The target is the nucleoid-associated protein jk2011.

Target sequence: MSQPDMNQLMQQAQQMQAQLQEAQREIAASTVKGEAGNGLVTISVAGSGEVTDMEIDPKIVDPEDIDTLKDLLLGAFKDANQKLQTLAEEKMGPLSQGMSGLGF

Starting binder sequence: SNYNKNIEGMTPEELDREIRGDARDILNDPDGYAMKFQKRLRRIKEEFQKMKALLKKMKASGEDTDEQGEELKRIMKKILELL

Here is the predicted structure of the unmutated complex.
């Protein structure tokens, strides 16, 4: 590999490194809210994966119907995880598109 | 699911454990969305650390080899595949 080719490759790698670091920071600074039951349960999850808050409407906290509460919690977790993937795709998609033509 | 059973004898700790267990099963399903997403992010991070280390070594040495260039290309292609 010639020196000009090596220099260009290293410059492209450094650009990828900077863009990945920035995308990681943007994702980590974001929060998504998973919802179920039209908002009866919401779960807030940071881009890091940490659950930061849970809001549960008291009317679904019924000792005689725990199954409904469990179903809504599970639904909110699934919705939060889908939103996390959407967030990551939004922040990383431009990187994938901008770098797909690099000749590797 | 069977959730109409008598819960009058269920302690707060038992209720909490049951709810956490169900949430854990969804989050830890190896074929589930959450586990696949976390595995992809972990692999991107691993390849990124390899690229960072290789760039540092190439800058420090001043004599870049064809083997280092080919390794850098492989890492970058892997990251693009994972994106």
């Amino acid at each position: 590999m010639s020196q000009p080719d090596m220099n260009q490759l290293m410059q492209q790698a450094q650009q990828m490194q900077a863009q990945l670091q920035e995308a990681q920071r943007e994702i980590a600074a974001s929060t998504v809210k998973g919802e179920a039951g039209n908002g009866l349960v919401t779960i807030s999850v940071a881009g890091s994966g940490e659950v930061t808050d849970m809001e549960i409407d008291p009317k679904i906290v019924d000792p005689e119907d725990i199954d409904t509460l469990k179903d809504l919690l599970l639904g909110a977790f699934k919705d939060a995880n889908q939103k996390l993937q959407t967030l990551a795709e939004e922040k990383m998609g431009p990187l994938s598109q901008g770098m797909s033509g690099l000749g590797f | 699911s069977n959730y109409n059973k008598n819960i009058e004898g269920m302690t707060p700790e038992e209720l909490d454990r049951e709810i956490r267990g169900d949430a854990r099963d969804i989050l830890n399903d190896p074929d589930g969305y959450a586990m696949k997403f976390q595995k992809r992010l972990r692999r991107i991070k691993e390849e990124f650390q390899k690229m960072k280390a290789l760039l540092k070594k190439m800058k420090a040495s001043g004599e870049d080899t064809d083997e280092q260039g080919e390794e850098l290309k492989r890492i970058m292609k892997k990251i693009l595949e994972l994106l």

All structures and outcomes here are computed rather than measured, so real binding may differ.

What happens when the starting binder takes the mutations Ile7Val and Leu72Glu?

Prediction: The candidate scores below the start, with no reliable placement on the target. Originally, the binder's loop residue Ile7 touches target Pro63 and Ile66, while Leu72, in helix 3, rests against target Leu9, Met10 and Ala13. A charge probably suits that nonpolar patch poorly, although either mutation could be responsible.

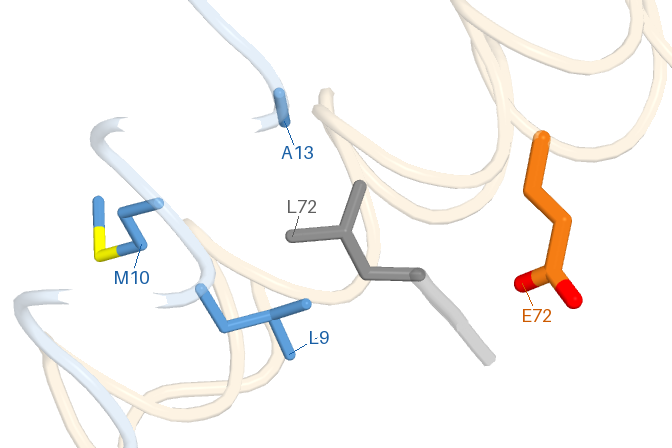
Leu72Glu beside target Leu9, Met10 and Ala13, with the old side chain gray, the new one orange and target residues blue. Here and below, any dashes link polar atoms that lie close in one sampled model; the text goes by what most predictions agree on, which may be fewer bonds.

How does an aromatic ring fare at the same position, with Leu72Phe?

Prediction: Predicted binding is weaker than for the start, and the complex is uncertain. Phenylalanine keeps the position hydrophobic, so the difficulty may lie in fitting a larger, rigid ring against target Leu9, Met10 and Ala13.

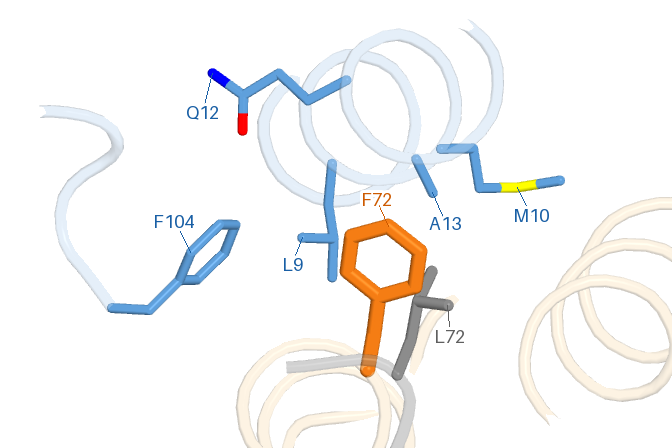
Leu72Phe with target Leu9, Met10, Gln12, Ala13 and Phe104.

What do Ile26Val in helix 1 and Leu55Gln in helix 2 do together?

Prediction: The candidate is about level with the start, which is kept. Binder position 26 shifts from target Leu74 to Phe77. Where Leu55 met target Ala13 and Gln14, glutamine lies against Met10 and Ala13 and hydrogen-bonds to Gln17 and the Met10 backbone. Losses elsewhere, including binder Tyr33's hydrogen bond to target Gln85, may offset these gains.

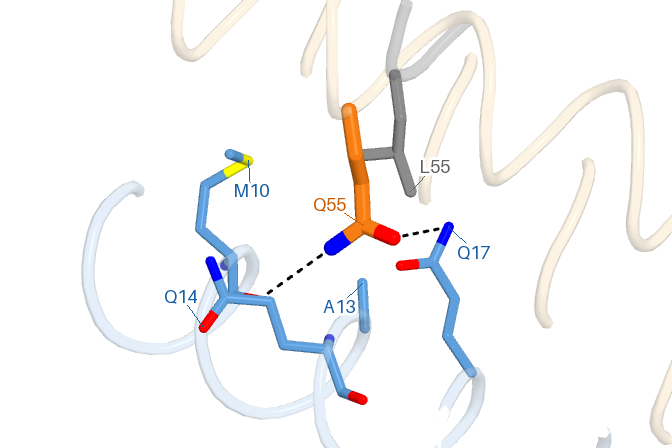
Leu55Gln with target Met10, Ala13, Gln14 and Gln17.

What follows from pairing Met51Val with Leu80Asp?

Prediction: The pair is predicted to weaken binding, leaving no dependable bound arrangement. In the start, Met51 in helix 2 contacts target Ala13, Met16 and Gln17, and Leu80 in helix 3 contacts target Met16 and Met99. Valine's shorter reach, aspartate's charge among methionines, or both could explain the result.

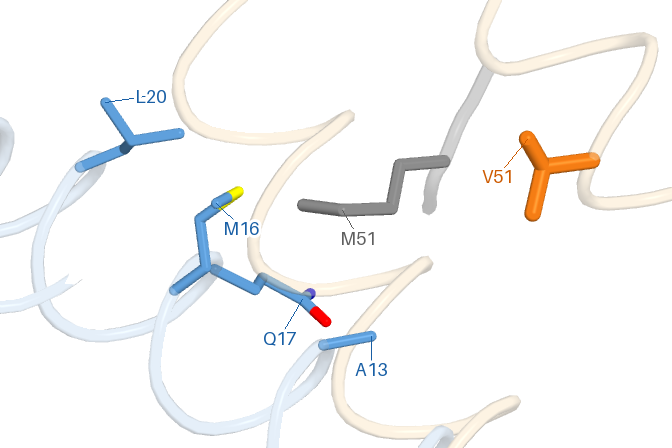
Met51Val with target Ala13, Met16, Gln17 and Leu20.

How does Met58Tyr, further along helix 2, compare?

Prediction: It comes out behind the start, and its contacts cannot be read with confidence. Binder Met58 lies against target Met10, where a flexible side chain may fit more easily than a stiff ring with a polar tip.

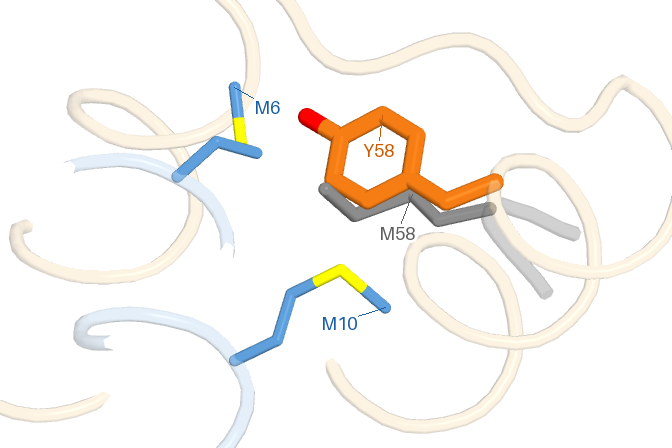
Met58Tyr with target Met6 and Met10.

What is the effect of Leu55Phe?

Prediction: This candidate scores below the start, without a convincing bound position. Binder Leu55 sits against target Ala13 and Gln14. Since glutamine was tolerated here alongside Ile26Val, the ring's bulk seems a likelier obstacle than any change in polarity.

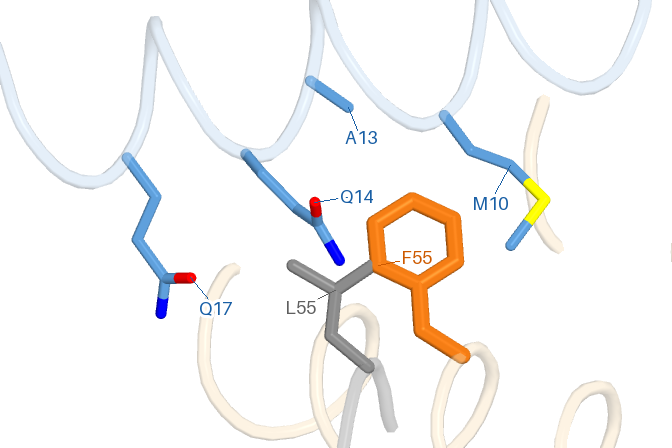
Leu55Phe with target Met10, Ala13, Gln14 and Gln17.

What if binder position 72 becomes smaller, through Leu72Val?

Prediction: Predicted binding is weaker, and the binder's placement is unreliable. Valine may be too short to span target Leu9, Met10 and Ala13, and it favors helices less than leucine does. With glutamate and phenylalanine also in lower-scoring candidates, leucine's particular shape appears to matter.

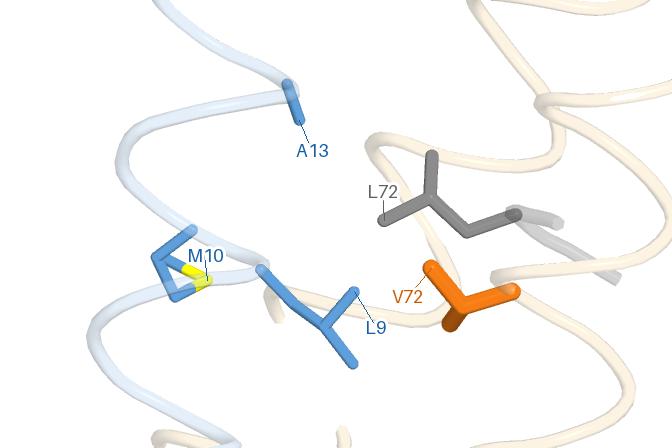
Leu72Val with target Leu9, Met10 and Ala13.

How does the binder respond to Phe37Ile and Leu55Ser, both in helix 2?

Prediction: It comes out behind the start, with no trustworthy complex. Binder Phe37 covers target Leu84, Gln85 and Ala88, and Leu55 meets target Ala13 and Gln14. Both replacements offer less surface for packing, a plausible cost that cannot be assigned to either alone.

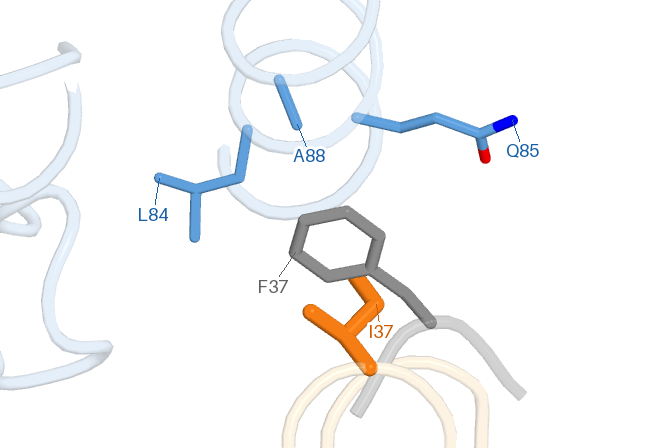
Phe37Ile with target Leu84, Gln85 and Ala88.

What comes of combining Met51Thr and Lys73Gly?

Prediction: The combination is predicted to weaken binding, and the new contacts are uncertain. Threonine may fall short of target Ala13, Met16 and Gln17, which Met51 reaches. Glycine removes the side chain that lay along target Met1 and Leu9, and may also loosen binder helix 3. The two effects cannot be separated.

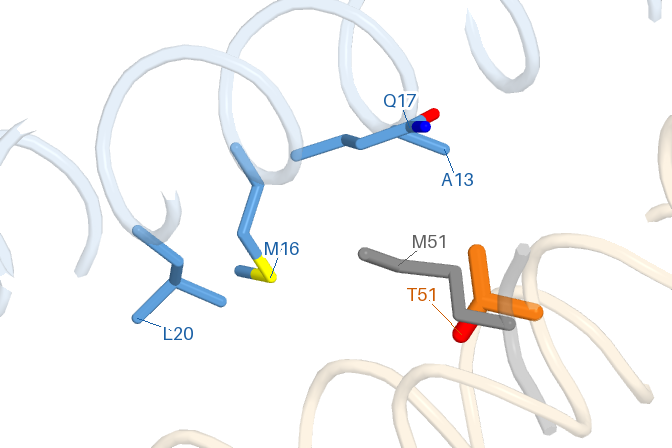
Met51Thr with target Ala13, Met16, Gln17 and Leu20.

What does Ser1Ala do at the binder's amino terminus?

Prediction: The score is essentially unchanged, so the start remains the best design so far. Serine only grazes target Asp67, and alanine finds no lasting partner, suggesting little is at stake here. Binder Phe37 also loses contact with target Gln85, at no evident cost.

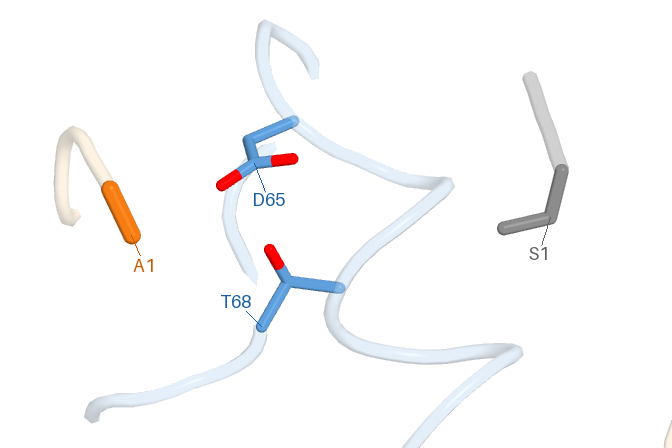
Ser1Ala with target Asp65 and Thr68.

What happens with Asp64Pro, in the loop between binder helices 2 and 3?

Prediction: Predicted binding is far stronger, and this candidate becomes the best design so far. Both side chains rest on target Met6, so the contacts alone do not explain the gain. Proline may stiffen the loop, and it replaces a charge with a nonpolar ring beside a methionine. The mutation is carried forward.

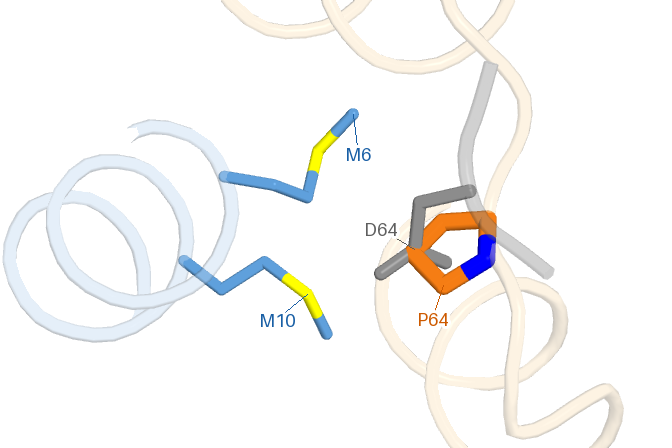
Asp64Pro with target Met6 and Met10.

With Pro64 in place, how does Ser1Val fare?

Prediction: It scores about the same as the best design so far and is not retained. Neither serine nor valine holds a contact with the target, so the added hydrophobic surface apparently goes unused.

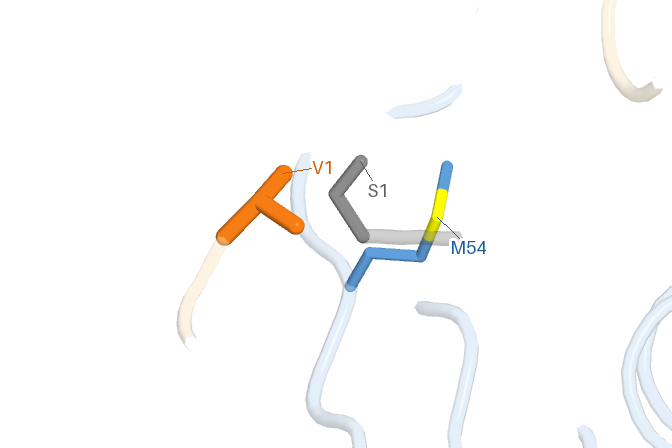
Ser1Val with target Met54.

What about Asn4Asp, in the binder's opening loop?

Prediction: The result is roughly a tie, and Asn4 stays. Asparagine has no regular partner, while aspartate just brushes target Lys70, perhaps too lightly for the opposite charges to matter. New contacts from binder Tyr3, Ile19 and Lys77 to target Lys70, Leu69 and Phe104, respectively, bring no clear advantage.

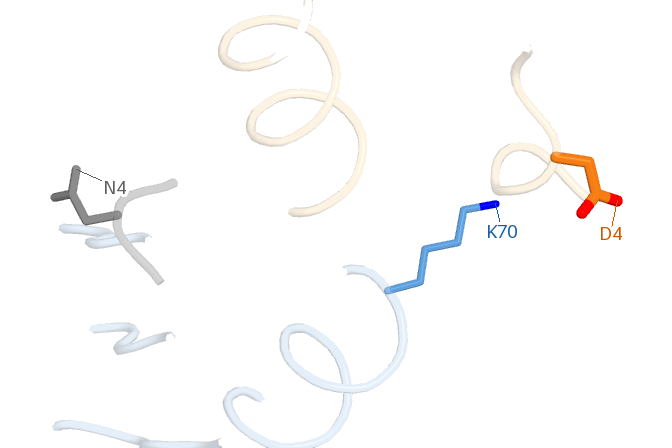
Asn4Asp with target Lys70.

How do Asp22Met in helix 1 and Tyr33Asp in helix 2 perform together?

Prediction: They come out level with the best design so far, and the candidate is set aside. Binder Asp22 formed a salt bridge with target Lys70 in the start but has no stable contact in the Pro64 design; methionine reaches target Leu73. Binder position 33 stays marginal, skimming target Gln85 before and both Asn81 and Gln85 after. The mutations may each matter little, or may cancel.

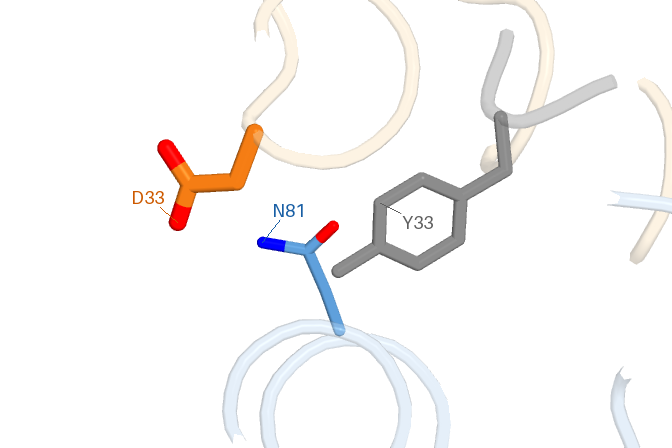
Tyr33Asp with target Asn81.

What results from Arg17Lys and Leu27Met, both in helix 1?

Prediction: Predicted binding hardly changes, and neither mutation is kept. Binder position 17 retains its charge and still has no consistent target partner, while position 27 trades a glancing contact with target Leu74 for one with Asn81. Conservative changes at such lightly engaged positions plausibly have little effect.

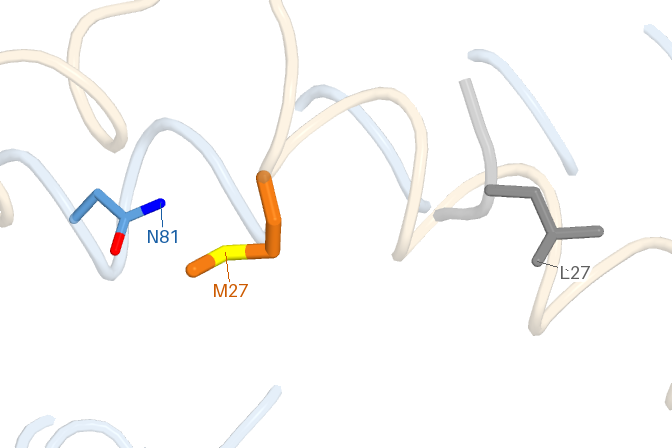
Leu27Met with target Asn81.

What if Leu80Gly removes a side chain from helix 3?

Prediction: The candidate scores on a par with the best design so far, which keeps Leu80. Leucine contacts target Met16, Met99 and Phe104, whereas glycine scarcely reaches Met99. The contacts do not explain why this costs so little. It does suggest that the earlier drop with Met51Val and Leu80Asp involved more than losing leucine, although that candidate lacked Pro64.

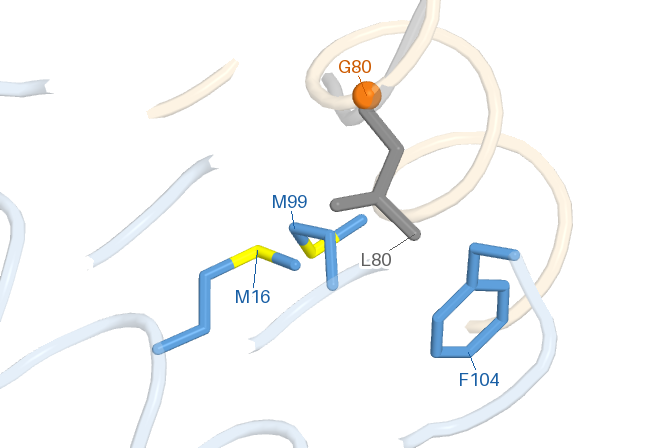
Leu80Gly with target Met16, Met99 and Phe104.

How does Asp22Met fare when paired with Phe48Asn in helix 2?

Prediction: The pair is predicted to strengthen binding greatly, and both mutations are kept. In place of the unengaged aspartate, binder Met22 lies against target Lys70 and Leu73. Binder Phe48 rested on target Gln17, Leu20 and Gln21; asparagine keeps the first two contacts and adds a hydrogen bond to the Gln17 backbone.

Other hydrogen bonds appear, from binder Gln38 to the target Gly47 backbone, from the binder Leu41 backbone to target Gln24, and from binder Lys59 to target Gln14, replacing a packing contact. A smaller polar residue may let helix 2 settle along this glutamine-rich surface. However, Asp22Met appeared earlier only with Tyr33Asp, so neither mutation can take sole credit.

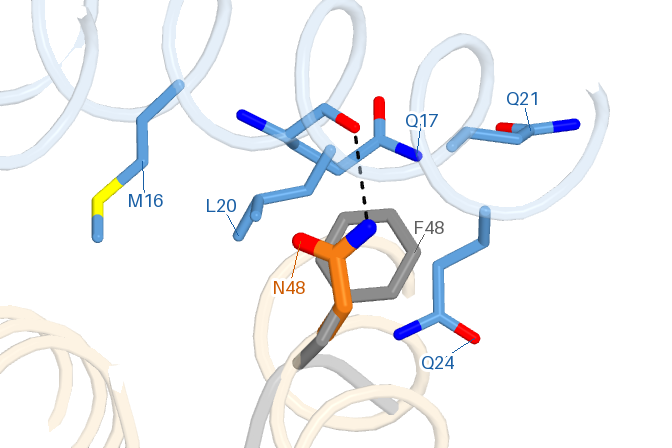
Phe48Asn with target Met16, Gln17, Leu20, Gln21 and Gln24.

The best design overall carries Asp22Met, Phe48Asn and Asp64Pro. It scores far above the start, and its interface is predicted with confidence.

Final binder sequence: SNYNKNIEGMTPEELDREIRGMARDILNDPDGYAMKFQKRLRRIKEENQKMKALLKKMKASGEPTDEQGEELKRIMKKILELL

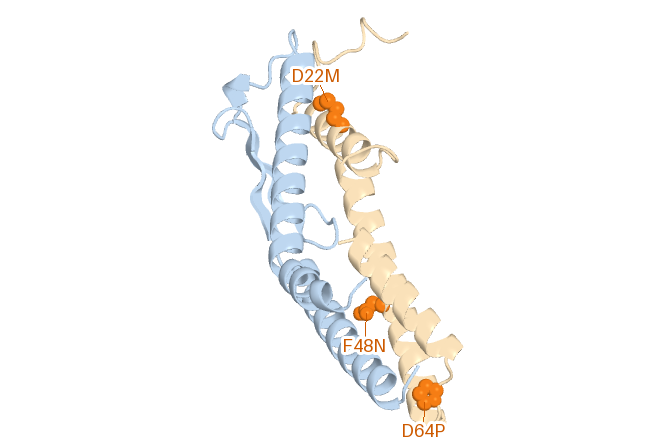
The final complex, with the target pale blue, the binder pale orange, and binder Met22, Asn48 and Pro64 as orange spheres.

Against this target, the predictions favor closely fitted nonpolar side chains along the helix running from target Met6 to Leu20. In the binder, that means leucine at 72, methionine at 58, probably methionine at 51, and a medium-sized residue such as leucine at 55, with Met76 and Ile79 packing alongside. Proline at binder position 64, beside target Met6 and Met10, gives the clearest gain from a single mutation.

The predictions also favor small, polar Asn48 near target Gln17 in combination with hydrophobic Met22 near target Leu73. Binder Ile26 and Leu27 extend the nonpolar contact around target Phe77, and binder Phe37 covers target Leu84 and Ala88.

They disfavor the aromatic replacements tried at binder positions 55, 58 and 72, and valine at 72. On the less certain evidence of paired mutations, they also argue against acidic residues at 72 and 80 and against shortening 37, 51, 55 or 73. The mutations tried at binder positions 1, 4 and 17 make little predicted difference.